Mutations in an antibody Fv designed against an LtfC/p132/Gp6 beta-sandwich domain-containing protein

Target sequence: MIEPGRYDITIYQGGTFKLDLQYKDSSSNPVNMTGYVVTAKLFSRKGDTLLATFTNTFTAQSDGKFQLSLTPAQTSAITEQGQYDVLIQEPGGDRFFLLQGNAFLDIGLSSQ

Starting Fv, with heavy (HC) and light (LC) chains each numbered sequentially: VH: EVQLQQSGAELVKAGASVKLSCPASGLTYSYSANHWVKQRPEQGLEWIGRIDMFFGETKFDPKFQGKATITADTSSNTAYLQLSSLTSEDTAVYYCARRDIHGSVYWGQGTTLTVSS VL: DIQMTQSSSSFSVSLGDRVTITCKATEDISSWLAWYQQKPGSAPRLLISGASTLQTGVPSRFSGSGSGKDYTLSITSLQTEDVATYYCQQHYKLPRTFGGGTKLEIK

Predicted starting complex, target first:
Amino acid sequence: MIEPGRYDITIYQGGTFKLDLQYKDSSSNPVNMTGYVVTAKLFSRKGDTLLATFTNTFTAQSDGKFQLSLTPAQTSAITEQGQYDVLIQEPGGDRFFLLQGNAFLDIGLSSQ
Amino acid sequence: EVQLQQSGAELVKAGASVKLSCPASGLTYSYSANHWVKQRPEQGLEWIGRIDMFFGETKFDPKFQGKATITADTSSNTAYLQLSSLTSEDTAVYYCARRDIHGSVYWGQGTTLTVSS
Amino acid sequence: DIQMTQSSSSFSVSLGDRVTITCKATEDISSWLAWYQQKPGSAPRLLISGASTLQTGVPSRFSGSGSGKDYTLSITSLQTEDVATYYCQQHYKLPRTFGGGTKLEIK
Repeated sequence: MIEPGRYDITIYQGGTFKLDLQYKDSSSNPVNMTGYVVTAKLFSRKGDTLLATFTNTFTAQSDGKFQLSLTPAQTSAITEQGQYDVLIQEPGGDRFFLLQGNAFLDIGLSSQ
Repeated sequence: EVQLQQSGAELVKAGASVKLSCPASGLTYSYSANHWVKQRPEQGLEWIGRIDMFFGETKFDPKFQGKATITADTSSNTAYLQLSSLTSEDTAVYYCARRDIHGSVYWGQGTTLTVSS
Repeated sequence: DIQMTQSSSSFSVSLGDRVTITCKATEDISSWLAWYQQKPGSAPRLLISGASTLQTGVPSRFSGSGSGKDYTLSITSLQTEDVATYYCQQHYKLPRTFGGGTKLEIK
């Protein structure tokens, strides 16, 4: 069965979240992501409530590199654990879920 | 292993409709669009359209707008192509295809549709 | 719509030949170009994606090149099993479009 990649993340409430990614093909060659659209969203555990939308920044787009981030203001507003996915859309319009996973929330005591 | 096992050959009268099926195994419905391709006898390949299996969104070549309807059943991981108001121009082999995130393309064996007067 | 033109509809070839099939797009497709092989009675088989990426299980005598609007499929040392019709396809924009095909025939 061909499925999205599975990768669980931890969000530290009140801190900056960053996840650096590189999209590679089945031969481990980087994919040129020119013309791609990346959408990544964090949902409640039941999947019915949007908790945050990640900001996508291409760090080396022709080399398939991009970063998903949340600001401290965004992570401060997240009060529950959930799940996320990363959707990519190719220039030809086809969409694929690249990643999915649990999003654990760590409430840092020092930020209180 | 990914497999697309298309429905069997059809002989249908002009003016009628037909619905062709493309059940898939080895891929989740959330990973690929299902594309439909037409090939008339001794002719080239012609893209009809596709359905995004997860979102249900369809896109068509303008030439098939109104002729073709593409639907999906996510519980059975099956895409369907319905052709209406059949004419002799619709006599062809119809292929379904799915593309995975790694760039591989999986083709069904094709369904032969013959439209009789 | 992006039109794809294969300049020859057929080639007469001999075993061992180097064969070159060309494909031209009406606009820049940024190497979103696939090459398919089709034998009678069978579904198309993907040979090359991204203009130059050889698919798993495809013999190394096949290669692809090109960029922008102009693309080439090459077969070195043609073998009997390579006798088929070859199609290019762009998947840069919708509608996806195929070239008209190039049929290889043994002399």

Every structure and effect on binding described here was computed rather than measured.

The first mutant was HC Leu27Ala+Arg99Asp. Leu27 had rested against target Ile2, and Arg99 had formed salt bridges with target Glu90 and Asp94. Relative to the starting design, the initial reference, it was predicted to bind far worse. No reliable pose emerged. Placing a carboxylate beside two acids plausibly caused repulsion, although the shortened leucine may have contributed.

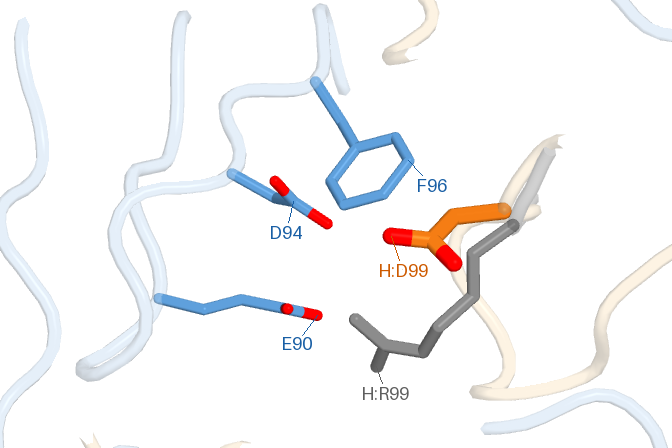
HC Arg99Asp is overlaid on the starting pose near target Glu90, Asp94 and Phe96, with the old side chain gray, the new one orange and target residues blue. Throughout, dashed lines are the polar contacts of just the one model drawn; the text counts only contacts that most of the models share.

In HC Gly26Asp+Gly103Arg, the first glycine had shared a backbone hydrogen bond with target Ile2, while the second had lacked a steady contact. The prediction was a better binder, which became the reference. Asp26 only grazed target Met1 and Ile2, whereas Arg103 lay against target Val31. The longer reach at 103 may have helped, but the mutations were not separated.

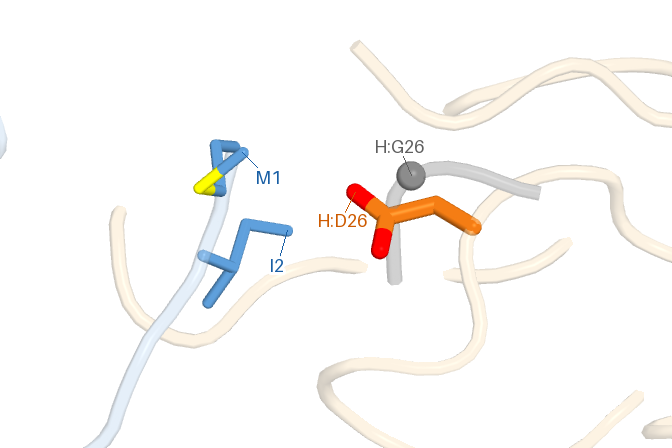
HC Gly26Asp is shown with target Met1 and Ile2.

HC Asp26Gly+Glu57Lys was examined next. Asp26 had brushed the target's N-terminus, and Glu57 had paired with target Arg95. Modelled binding was diminished. The restored glycine hardly reached target Met1, and Lys57 put a positive charge close to Arg95. Exchanging attraction for repulsion seemed the likelier cause.

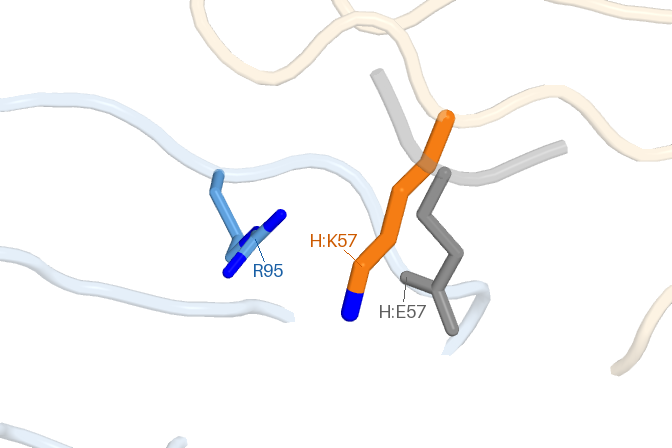
HC Glu57Lys is shown with target Arg95.

HC Ile101Val shortened a CDR-H3 residue that had contacted target Tyr23, Ile88, Phe96 and Leu98. It rendered the Fv a stronger binder in the prediction and was kept. Val101 retained a backbone hydrogen bond to Tyr23 and packed against target Pro4, Phe96 and Leu98, while HC Arg99 gained contact with Phe96. The smaller side chain perhaps let the loop settle more comfortably on this hydrophobic patch.

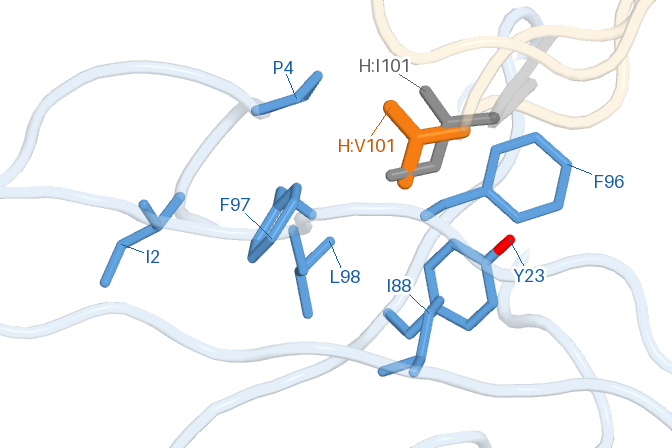
HC Ile101Val is shown with target Pro4, Tyr23, Ile88, Phe96 and Leu98.

HC Ser30Arg replaced a serine with no stable target contact. It seemed inconsequential for predicted binding, and the reference stood. Arg30 lay on target Phe97 and hydrogen-bonded to target Gln100, so the new contacts did not explain the outcome.

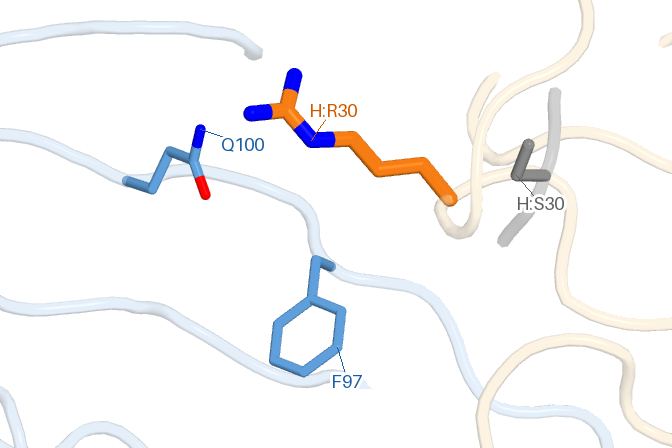
HC Ser30Arg is shown in the mutant's pose with target Phe97 and Gln100.

In HC Asp52Ser+Val101Phe, the aspartate had formed a salt bridge with target Arg95, and the valine had sat on target Pro4, Phe96 and Leu98. Relative to the reference, the mutant was expected to bind worse. Ser52 had no steady partner, while Phe101 kept the valine's contacts and added target Glu3. The lost charge pair was a plausible cause, though the larger ring may also have fitted poorly.

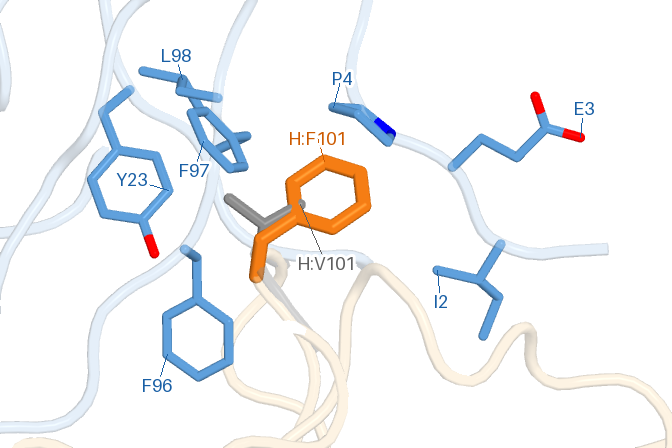
HC Val101Phe is shown with target Glu3, Pro4, Tyr23, Phe96 and Leu98.

HC Phe54Gln+His102Asn changed a ring resting on target Phe97 and a histidine that had touched target Pro4, Asp25 and Ser26 and hydrogen-bonded to the backbone of target Lys24. The computed result was a worse binder. Gln54 still met Phe97, and Asn102 kept a backbone bond with Ser26 but lost Pro4 and Lys24. A polar amide probably suited Phe97 less than an aromatic ring did, although either mutation could have been responsible.

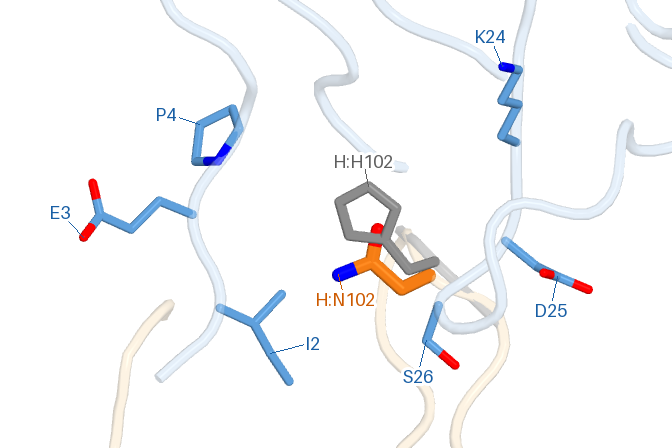
HC His102Asn is shown with target Pro4, Lys24, Asp25 and Ser26.

Next came HC Asp100Asn+Arg103Ala. Asp100 had scarcely touched target Phe96, while Arg103 had lain against target Asp25 and Val31 and hydrogen-bonded to target Tyr36. Predicted binding was greatly diminished. Asn100 remained peripheral, and Ala103 merely brushed Asp25. This suggested that the arginine's length and polar tip mattered, although its removal was not tested alone.

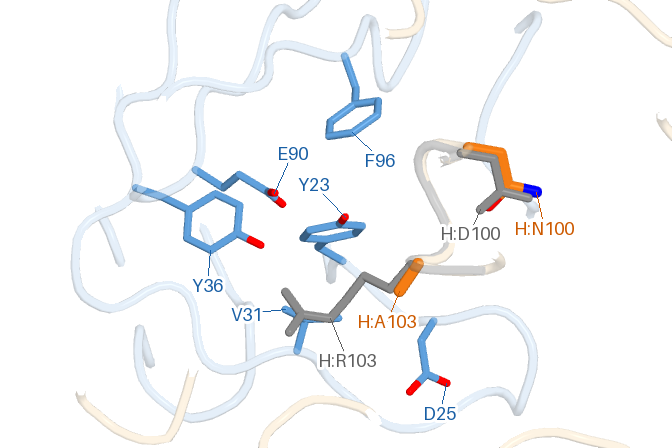
HC Asp100Asn+Arg103Ala is shown with target Asp25, Val31, Tyr36 and Phe96.

HC Ser30Arg+Tyr31Ser altered the unengaged serine and a tyrosine that had leaned on target Phe97. The pair made the Fv a stronger predicted binder and entered the reference. Arg30 contacted target Pro4, Phe97 and Gln100, Ser31 touched target Glu3, and both hydrogen-bonded to the Phe97 backbone. HC Asp26 and Thr28 also gained backbone bonds with target Ile2. Since Ser30Arg alone had been neutral, the gain appeared to need Ser31, perhaps because removing the ring let CDR-H1 approach the target strand.

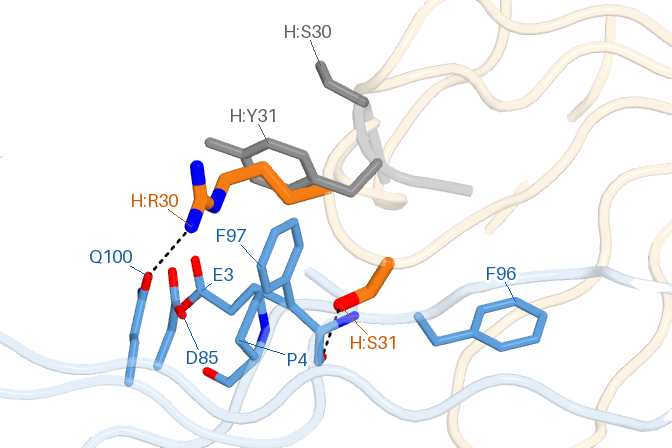
HC Ser30Arg+Tyr31Ser is shown with target Glu3, Pro4, Phe97 and Gln100.

HC Thr28Ser removed a methyl group from a residue that had touched target Glu3 and shared a backbone hydrogen bond with target Ile2. It appeared to make little difference to modelled binding and was not retained. Ser28 preserved both interactions, suggesting that the methyl contributed little.

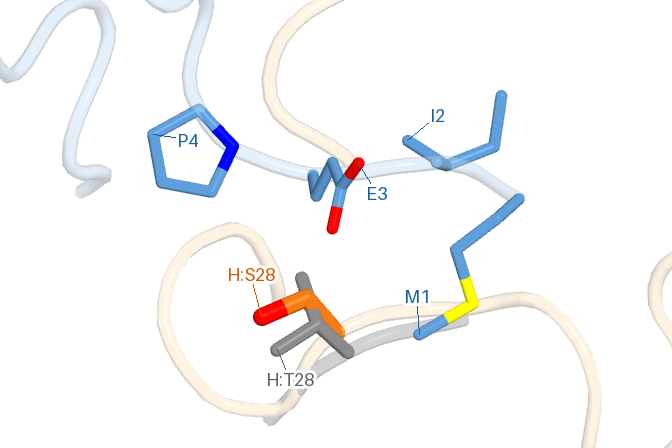
HC Thr28Ser is shown with target Ile2 and Glu3.

In HC Arg50Ala+Tyr106Met, the arginine had formed a salt bridge with target Asp94, and the tyrosine had only skimmed target Ile2. Compared with the reference, the mutant was predicted to bind worse. Neither replacement held a steady contact, and CDR-H1 lost its grip on Ile2. HC Arg103 gained bonds to target Tyr36 and Glu90, apparently too little to offset these losses.

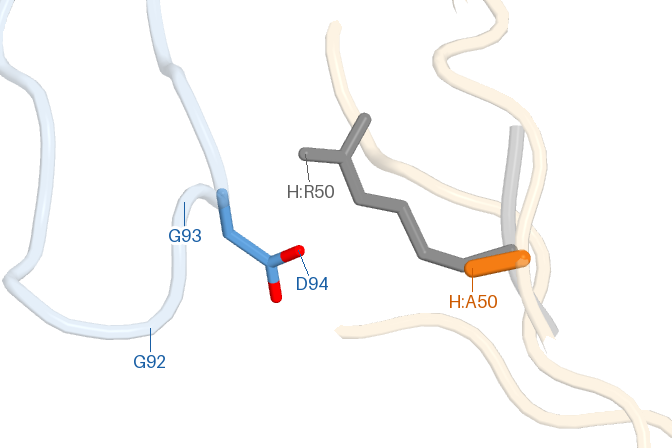
HC Arg50Ala is shown with target Gly92, Gly93 and Asp94.

HC Phe55Arg+Arg99Trp replaced a ring packed against target Leu87, Arg95 and Phe97, and an arginine that had bridged target Glu90 and Asp94 while touching target Phe96. The calculation indicated a far worse binder. Arg55 faced the like charge of Arg95, and Trp99 made only glancing contact with Phe96. Both sites probably suffered, one losing hydrophobic packing and the other its charge pairing.

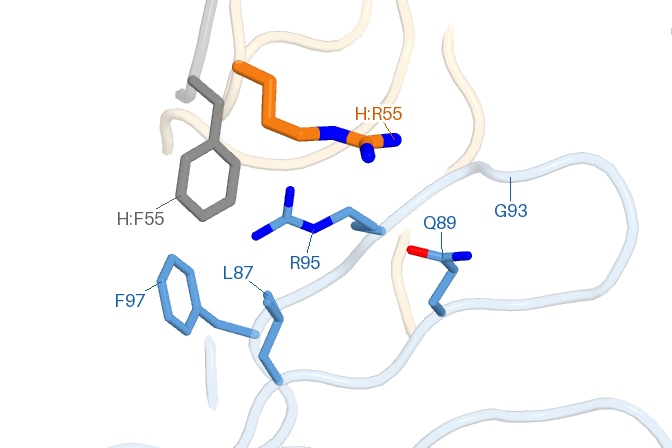
HC Phe55Arg is shown with target Leu87, Arg95 and Phe97.

HC Ala33Asn+LC Arg96Phe involved both chains. The alanine had touched target Asp94, and the arginine had formed a salt bridge with it. Computed binding was enhanced, and this mutant became the reference. HC Asn33 packed against target Asp94 and Phe96 and hydrogen-bonded to the backbone of target Arg95, while LC Phe96 rested on target Gly92. HC Arg50 and Arg99 still paired with Asp94, which may have made the LC charge dispensable. Neither mutation could be credited alone.

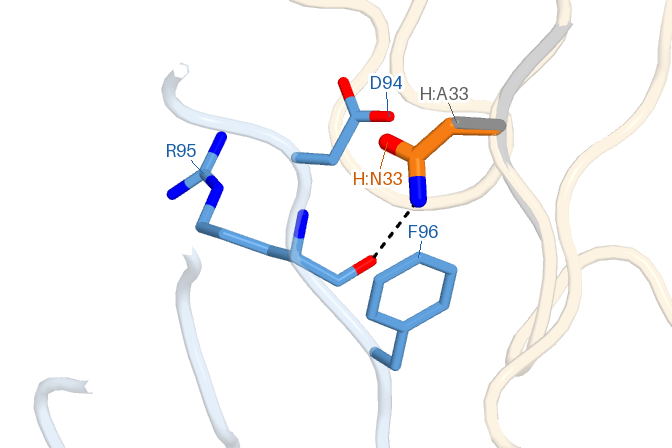
HC Ala33Asn is shown with target Asp94, Arg95 and Phe96.

In HC Arg99Lys+Asp100Phe, the arginine had paired with target Glu90 and Asp94, while the aspartate had grazed target Ile2 and Phe96. The mutations left the Fv about equally potent in predicted binding and were not kept. Lys99 preserved both salt bridges, suggesting that positive charge was the main requirement there. Phe100 packed on Ile2, but lost hydrogen bonds from neighbouring CDR-H3 residues may have cancelled any benefit.

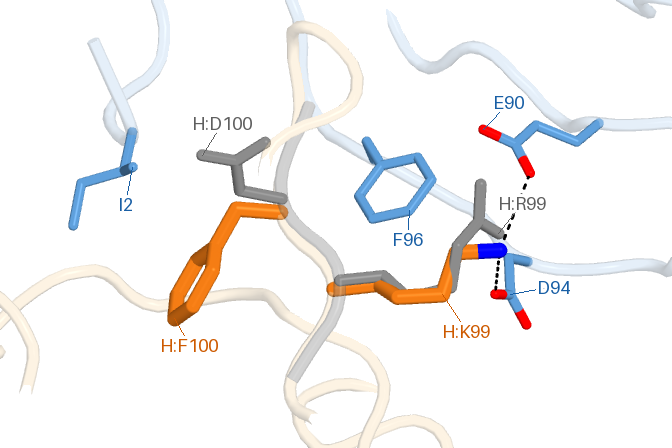
HC Arg99Lys+Asp100Phe is shown with target Ile2, Glu90, Asp94 and Phe96.

HC His102Lys+LC Thr53Glu changed a histidine that had engaged target Lys24, Asp25 and Ser26, and a threonine at the fringe of Asp25. The pair seemed neutral for predicted binding, leaving the reference unchanged. HC Lys102 kept only the Ser26 contacts, and LC Glu53 brought a like charge near Asp25. New contacts, from HC Arg103 to target Tyr23 and from LC Thr56 to Ser26, possibly compensated.

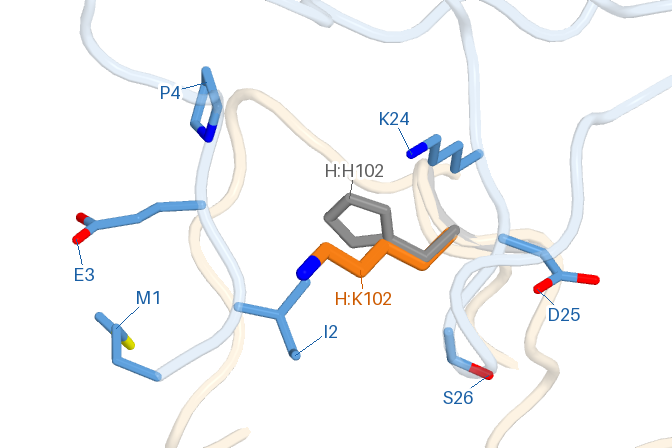
HC His102Lys is shown with target Lys24, Asp25 and Ser26.

The best design overall carried HC Gly26Asp+Ser30Arg+Tyr31Ser+Ala33Asn+Ile101Val+Gly103Arg and LC Arg96Phe. It had a confidently modelled interface and was predicted to bind far better than the starting Fv.

Its sequence: VH: EVQLQQSGAELVKAGASVKLSCPASDLTYRSSNNHWVKQRPEQGLEWIGRIDMFFGETKFDPKFQGKATITADTSSNTAYLQLSSLTSEDTAVYYCARRDVHRSVYWGQGTTLTVSS VL: DIQMTQSSSSFSVSLGDRVTITCKATEDISSWLAWYQQKPGSAPRLLISGASTLQTGVPSRFSGSGSGKDYTLSITSLQTEDVATYYCQQHYKLPFTFGGGTKLEIK

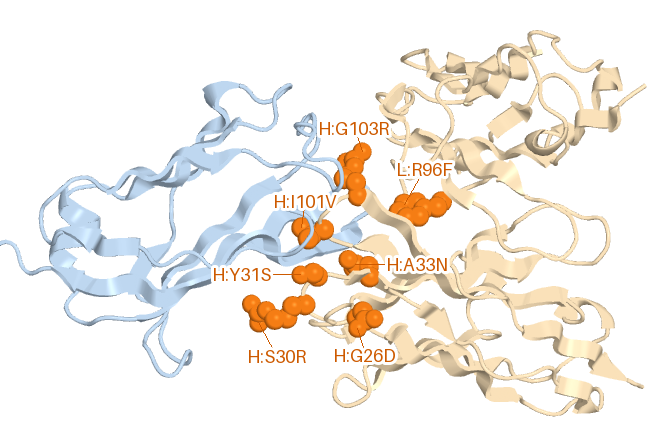
The whole complex is shown with the target pale blue, the binder pale orange and side chains differing from the start as orange spheres.

The predictions favored matching the target's charges: Arg or Lys at HC 99 and Arg at HC 50 for target Glu90 and Asp94, and HC Asp52 and Glu57 for target Arg95. The hydrophobic surface suited HC Phe54 and Phe55 around target Leu87 and Phe97, and a compact HC Val101 on target Phe96 and Leu98. They also favored HC Arg103 reaching target Val31 and Tyr36, HC Arg30 with a small Ser31 along target Phe97, and HC Asn33 together with LC Phe96 around target Gly92 to Arg95. HC 28, 100 and 102 appeared more tolerant.

The changes to avoid were positive residues facing target Arg95, loss of the charges at HC 50, 52 or 99, and truncation of HC Arg103, although each was seen only alongside a second mutation. Added contacts alone did not reliably improve predicted binding.